User: The target is an MmcQ/YjbR family DNA-binding protein from Alphaproteobacteria: MVTEGAFRTAVLSLPHVTEAPHFDRLAYRRRIIFASLAADGASANLLLPAQRQLELIARFPQALQRVANKWGSRGWTSVNLKAVELGDIEYLLKIAFEHAA

The starting antibody Fv, numbered sequentially along each chain, is: VH: DVQLQESGPSLVKPSQTLSLTCSVTGDSITNVILSWIRKFPGNRLEYMGYVERDGDTNYNPSLKSRISITRDTSKNQYYLDLNSVTTEDTATYYCANDSLQYWGQGTLVTVSA VL: DIVLTQSPATLSVTPGNSVSLSCRASQSVGLNLHWYQQKSHESPRLLIKAISTRESGIPSRFSGSGSGTDFTLSINSVETEDFGMYFCQQFTNGRLTFGGGTKLEIK

Predicted starting complex, target first:
């Protein structure tokens, strides 16, 4: 389980990442927005490389699913923060961060 | 640095259309989503709406029959049109980015005969 | 719509004293409660995001707290540049609303 505080700490430890309100979420930006946190702090969305999305979902089937709208097929992936460990989030965040270079 | 500036007429007659422009410098509007907000004379703020990157709109329901927000990426500008105005539409109009961190300076529009 | 009720409407304070500004939401807003300052002749400025996180460049005398429906902006040792309007803001169910504001003025 990853708390909203732990998620925010992990994503903000990445270089040059900023946090800002983004409609009903908190968004995390490098060049582009690559991550967001839901209002209840229970889930996050990550922009993963589209070519890796399916294998990463298969690796974390209890926690990851494609976002249900048109953005999902472009790599946006929902993460259930209650179903992952901090090391998993740090791994996924690094992938999304490098993709947003 | 992103900079936002509103422009347009300061006086509009009732029943006309209020038309404003938000000019963006320091970034392309293909990378930002802009919102329109207004502040009434009693210091009340009202969120008016925005347009998504793909053109989908999200308008305040109280305005949805009268409001249109559009953009021109070649000019790096967003536009607000508010139809059929009344004196109750007198306000200072702001554009701001999606996080509401960066705001334009605001432009006062008075609706008066 | 979620209604944000701010109180008091006006708060008079002598510089150096501390104040607390209240924002009450008609239903829970989760982390989506933010605070803005608007000084005379200026545009609104984001102060506090996600209940308690200061925006970059905001002095440490500003702090936010609360949860559920009850939120507070605190200003320790008010300075003359702090006078102006303060608004809370939320975005839930596709709707962005602001509170009615609190005017902070010199006593």
């Amino acid at each position: 389980m990853v708390t909203e505080g732990a998620f925010r700490t992990a994503v903000l430890s990445l270089p040059h990442v900023t946090e800002a309100p983004h409609f009903d979420r908190l968004a995390y930006r490098r060049r582009i927005i690559f991550a967001s946190l839901a209002a209840d702090g229970a889930s996050a969305n990550l922009l993963l490389p589209a070519q890796r999305q399916l294998e990463l979902i298969a690796r974390f089937p209890q926690a990851l699913q494609r976002v249900a709208n048109k953005w999902g097929s472009r790599g946006w992936t929902s993460v259930n923060l209650k179903a992952v460990e901090l090391g998993d989030i740090e791994y996924l965040l690094k992938i999304a961060f490098e993709h947003a270079a | 640095d992103v900079q936002l500036q509103e422009s347009g007429p300061s006086l509009v007659k009732p029943s006309q259309t209020l038309s404003l422009t938000c000019s963006v410098t320091g970034d392309s509007i293909t990378n930002v989503i802009l919102s329109w907000i207004r502040k009434f004379p009693g210091n009340r703020l009202e969120y008016m709406g925005y347009v998504e990157r793909d053109g989908d709109t999200n308008y305040n329901p109280s305005l949805k029959s009268r409001i249109s927000i559009t953009r021109d990426t070649s000019k790096n500008q967003y536009y607000l049109d508010l139809n059929s105005v009344t004196t109750e539409d007198t306000a200072t109009y702001y554009c701001a980015n999606d996080s509401l961190q960066y705001w334009g300076q605001g432009t006062l529009v008075t609706v008066s005969a | 719509d979620i209604v944000l009720t701010q109180s008091p409407a006006t708060l008079s304070v002598t510089p150096g004293n501390s104040v607390s500004l209240s924002c009450r939401a008609s239903q829970s807003v989760g982390l989506n409660l933010h605070w803005y300052q608007q000084k005379s002749h200026e545009s609104p400025r984001l102060l506090i995001k996600a209940i308690s996180t200061r925006e970059s460049g905001i002095p440490s005398r500003f702090s936010g707290s609360g949860s559920g429906t009850d939120f507070t902006l605190s200003i320790n040792s008010v300075e003359t540049e702090d006078f102006g309007m303060y608004f809370c803001q939320q975005f839930t169910n596709g709707r962005l609303t602001f509170g009615g504001g609190t005017k902070l003025e010199i006593k």

Advisor: All structures here are computer models, and the effects on binding are predicted from them rather than measured.

User: What happens in the first round, with heavy Y50→R, heavy D54→W and light K49→F?

Advisor: They bring a large predicted loss. Originally, heavy Y50 rests against the target's F23, and heavy D54 forms a salt bridge with its K70. Light K49, a framework residue, pairs with target E19, hydrogen bonds to its backbone and lies against P21. The variant has no reliable bound model. Removing both charge pairs is a plausible cause, but no single change can be blamed. The starting Fv remains the working design.

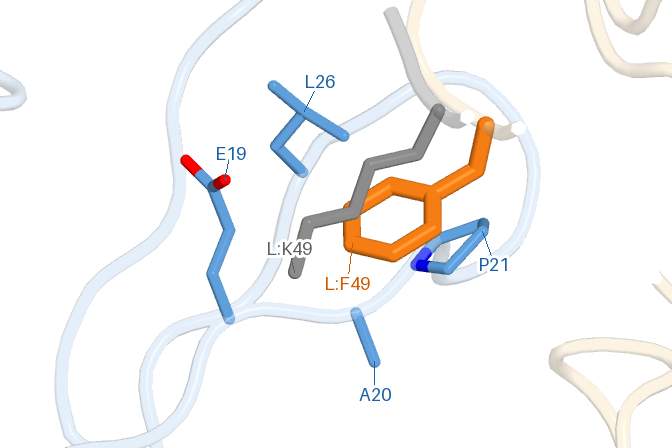
Light K49→F beside target E19, P21 and L26, with the old side chain gray, the new one orange and target residues blue. These views use one predicted model apiece and draw its polar contacts as dashes; the discussion ignores those that don't recur across predictions.

User: How about heavy N31→E, heavy D56→E and light H34→Y?

Advisor: This set is predicted to diminish binding sharply. Heavy N31 has no stable contact, heavy D56 only grazes target K70, and light H34 sits against target P21. After the changes, the Fv's placement is uncertain. A bulkier tyrosine might crowd the proline, though the two glutamates could also contribute.

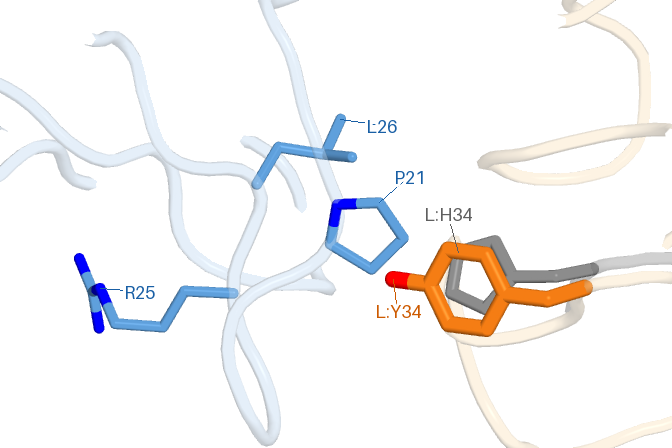
Light H34→Y near target P21, R25 and L26.

User: And light F91→L alone?

Advisor: The predicted loss is large. This CDR-L3 phenylalanine lies against the target's loop residues F23 and D24, and with leucine no convincing complex emerges. Leucine is still hydrophobic, so the spot probably needs the breadth and flat face of a ring.

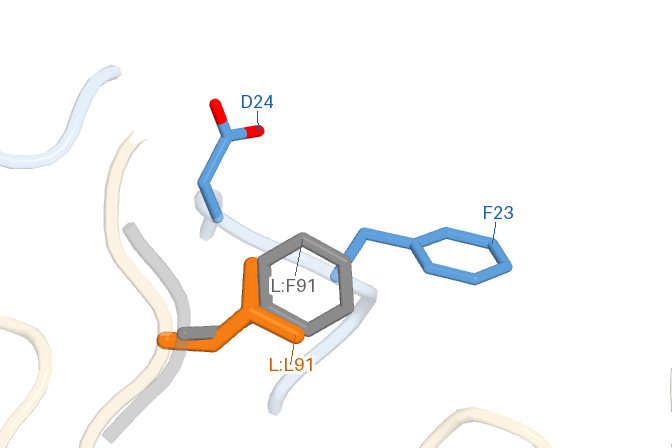
Light F91→L with target F23 and D24.

User: What does heavy N31→D do?

Advisor: Predicted binding stays about level. Neither asparagine nor aspartate at this CDR-H1 position makes lasting contact with the target, so the added charge seems to have little to act on. The working design is still the starting Fv.

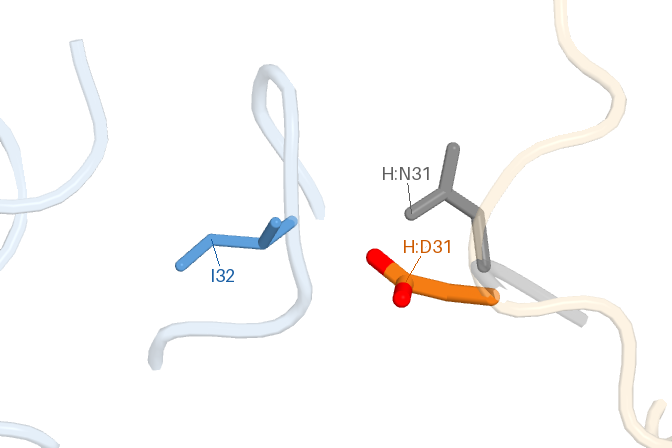
Heavy N31→D near target I32.

User: What about light L96→G?

Advisor: That is predicted to boost binding, and it enters the working design. The contacts don't explain why. Neither residue at this CDR-L3 position steadily touches the target, and light F91 even loses its contact with target D24. Glycine may let the loop settle differently, but that is conjecture.

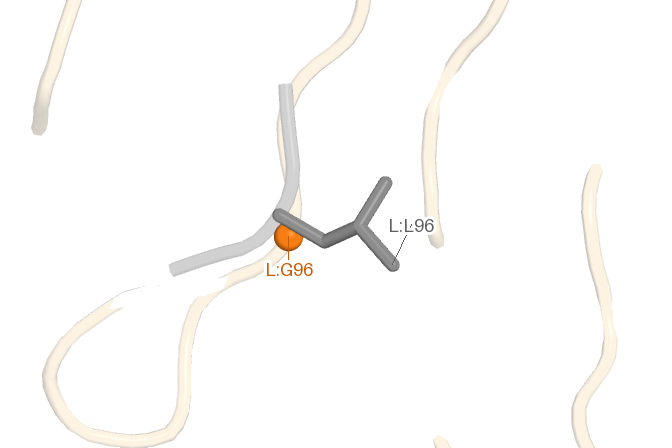
Light L96→G, with no target residue close enough to be drawn.

User: How does light T53→Q fare?

Advisor: It gives a predicted loss. The CDR-L2 threonine hydrogen bonds to R8 on a target helix, whereas glutamine only brushes R8 and E19. Light K49 also loses its salt bridge to E19, although light F91 regains D24. The longer side chain seems to unsettle two neighboring polar contacts, so threonine stays.

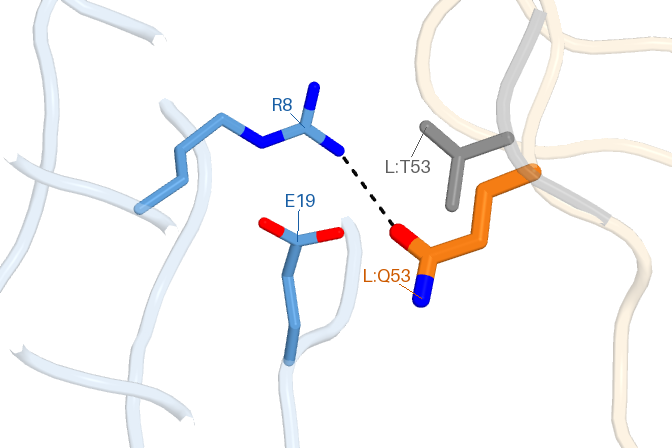
Light T53→Q between target R8 and E19.

User: Suppose the change is heavy D98→I?

Advisor: Binding is predicted to diminish greatly. The aspartate in CDR-H3 hydrogen bonds to target H22 and nestles against both H22 and F23. The isoleucine variant cannot be placed with confidence. Its side chain cannot hydrogen bond, which suggests that this site needs a polar partner for the histidine.

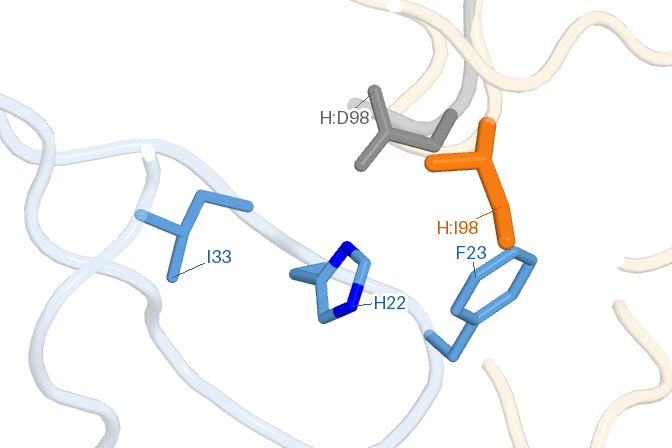
Heavy D98→I, overlaid on the earlier design's pose, with target H22, F23 and I33.

User: What if heavy D98→N is combined with heavy Y50→S?

Advisor: Together they produce a large predicted loss. Heavy D98 and Y50 both touch target F23, with D98 also bonding to H22, and the variant yields no dependable pose. Asparagine keeps aspartate's shape without its charge, while serine gives up tyrosine's ring. Either could matter, so this round doesn't show whether asparagine alone would serve.

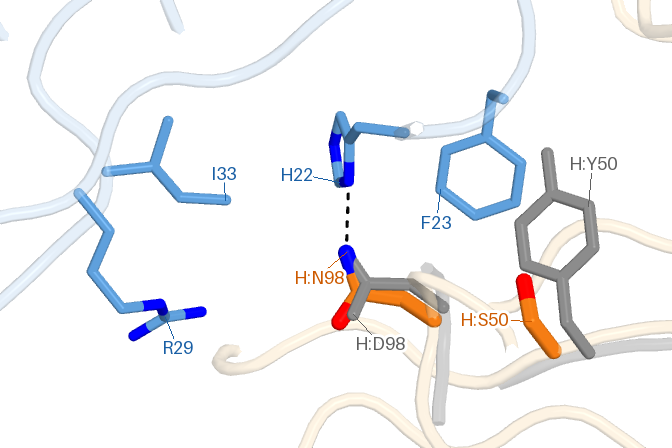
Heavy D98→N and Y50→S around target H22, F23, R29 and I33.

User: What comes of heavy R53→Y with light V29→N?

Advisor: A predicted gain, so both join light G96 in the working design. In CDR-H2, heavy R53 has no persistent contact, and the tyrosine just reaches target I33. In CDR-L1, valine and asparagine alike skim target A39. An aromatic ring may suit the isoleucine's surroundings better than a positive charge, but such faint contacts explain little, and neither change can claim the credit.

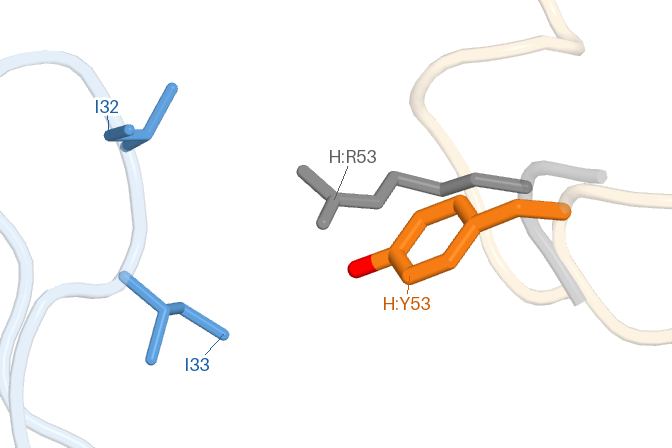
Heavy R53→Y near target I32 and I33.

User: And light H34→M?

Advisor: Methionine is predicted to diminish binding substantially. Like histidine, it lies against target P21. Elsewhere, light F91 picks up target D24 and light L31 loses target E4. Those shifts hardly account for so large an effect. Perhaps a compact, polar ring fits beside the proline better than a flexible chain does. Histidine is kept.

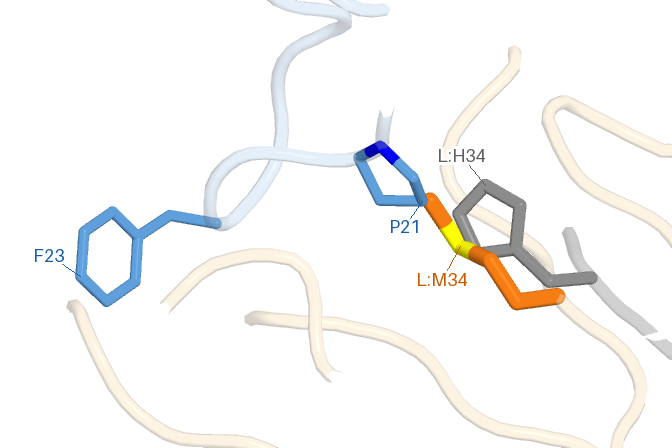
Light H34→M beside target P21 and F23.

User: How do light L31→Y and light T53→Y work out?

Advisor: The pair amounts to a predicted loss and is not kept. Light L31 contacts target E4 and A39, with a backbone-to-backbone hydrogen bond to A39. Tyrosine retains all that, hydrogen bonds to E4 and reaches D40. Light Y53 leans on target R8 and L26 but lacks threonine's hydrogen bond to R8. That bond also disappears with glutamine, making it a reasonable suspect, although the two tyrosines can't be judged separately.

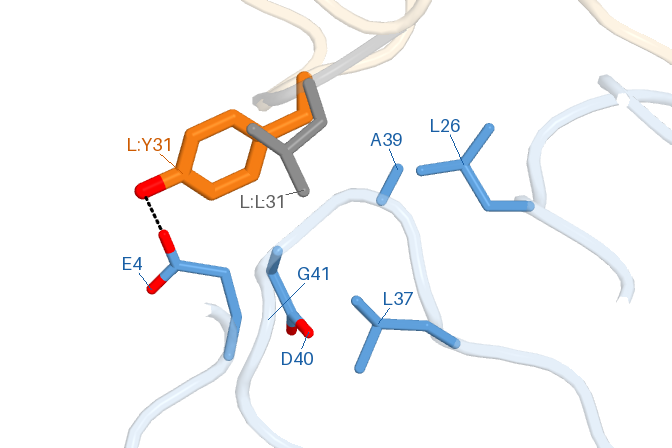
Light L31→Y among target E4, L26, L37, A39 and D40.

User: What about light L31→F, N32→T and G94→P?

Advisor: These are predicted to boost binding, and all three pass into the working design. Light F31 keeps leucine's contacts with target E4 and A39, including the backbone bond, and extends to L26 and L37, a hydrophobic strand surface well suited to a phenyl ring. Light N32 by now only rests on target D24, while threonine hydrogen bonds to its backbone and also touches R25 and A39.

Light G94 grazes target F23, proline there has no steady contact, and light F91 regains D24. The fuller CDR-L1 fit is a likely explanation, though proline might also help by stiffening CDR-L3.

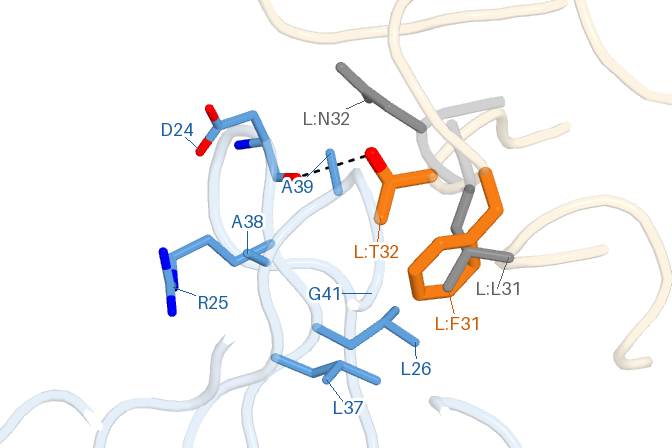
Light L31→F and N32→T against target D24, R25, L26, L37 and A39.

User: What does heavy Y50→F do?

Advisor: The result is a large predicted loss, so tyrosine stays. Both rings lie against target F23, and the contacts therefore offer no explanation. Only the hydroxyl is removed, so it may help position the ring or support neighboring loops.

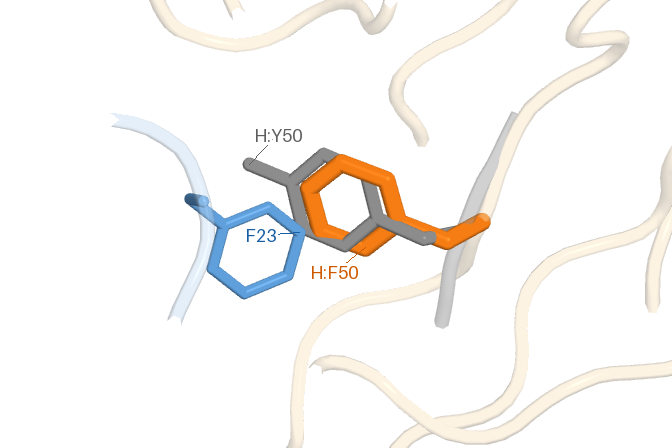
Heavy Y50→F against target F23.

User: How about heavy D56→E, light K49→N and light A50→F?

Advisor: Predicted binding diminishes steeply. In the working design, heavy D56 now forms a salt bridge with target K70, light K49 engages E19 and P21, and light A50 sits on L26. The variant has no trustworthy bound arrangement. Asparagine cannot replace lysine's charge, phenylalanine may overfill alanine's space, and glutamate may misalign the salt bridge, but their effects are entangled.

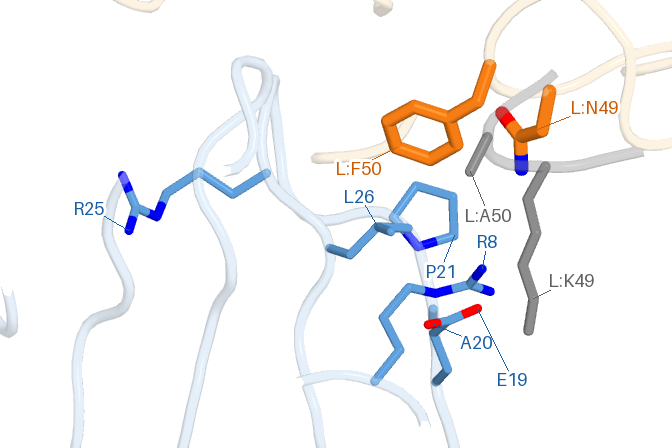
Light A50→F and K49→N near target R8, E19, P21 and L26.

User: And heavy S99→L with light H34→I?

Advisor: They lead to a large predicted loss. Heavy S99 and light H34 both touch target P21, one from each chain, and the variant's binding position is unresolved. Two branched hydrophobic side chains may fit poorly around the proline, or the polar groups they replace may be needed.

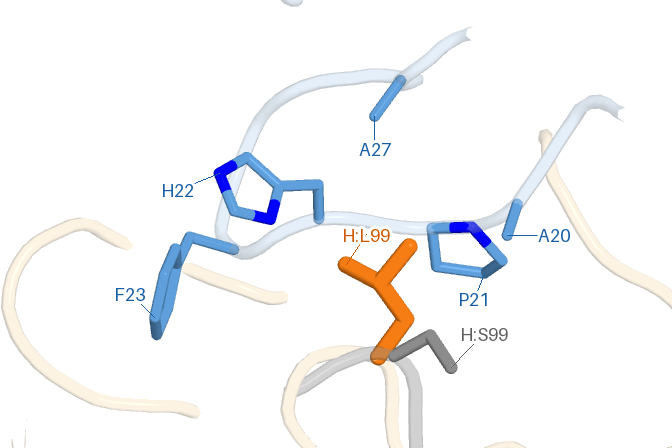
Heavy S99→L, overlaid on the earlier design's pose, near target A20, P21, H22 and F23.

User: Which design comes out best overall?

Advisor: The working design from round twelve, carrying heavy R53→Y and light V29→N, L31→F, N32→T, G94→P and L96→G. It shows a large predicted gain over the start, with a confidently modelled interface in which heavy Y53 rests on target W71.

Its sequence is: VH: DVQLQESGPSLVKPSQTLSLTCSVTGDSITNVILSWIRKFPGNRLEYMGYVEYDGDTNYNPSLKSRISITRDTSKNQYYLDLNSVTTEDTATYYCANDSLQYWGQGTLVTVSA VL: DIVLTQSPATLSVTPGNSVSLSCRASQSNGFTLHWYQQKSHESPRLLIKAISTRESGIPSRFSGSGSGTDFTLSINSVETEDFGMYFCQQFTNPRGTFGGGTKLEIK

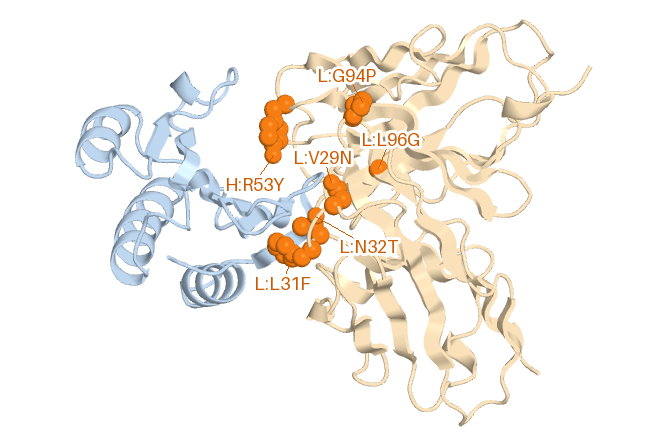
The whole final complex, with the target pale blue, the binder pale orange and side chains that differ from the start as orange spheres.

User: So what does this target want from a binder?

Advisor: The predictions favor a close fit around the target's P21 to D24. Target F23 is met by heavy I33, tyrosine specifically at heavy 50, and an aromatic ring at light 91. Heavy D98 supplies a hydrogen bond to H22, while small heavy S99, light H34 and light L46 surround P21.

Farther out, they favor complementary polar partners: light K49 for target E19, light T53 for R8, and heavy D54 and D56 for K70. Light F31 with T32 suits the surface spanning target D24, L26, L37 and A39, and glycine is preferred to leucine at light 96.

The changes to avoid, on these predictions, are leucine at light 91, phenylalanine at heavy 50, isoleucine at heavy 98, methionine at light 34 and glutamine at light 53. Removing the charge pairs or adding bulk around P21 also looks risky, though that evidence comes only from combined changes.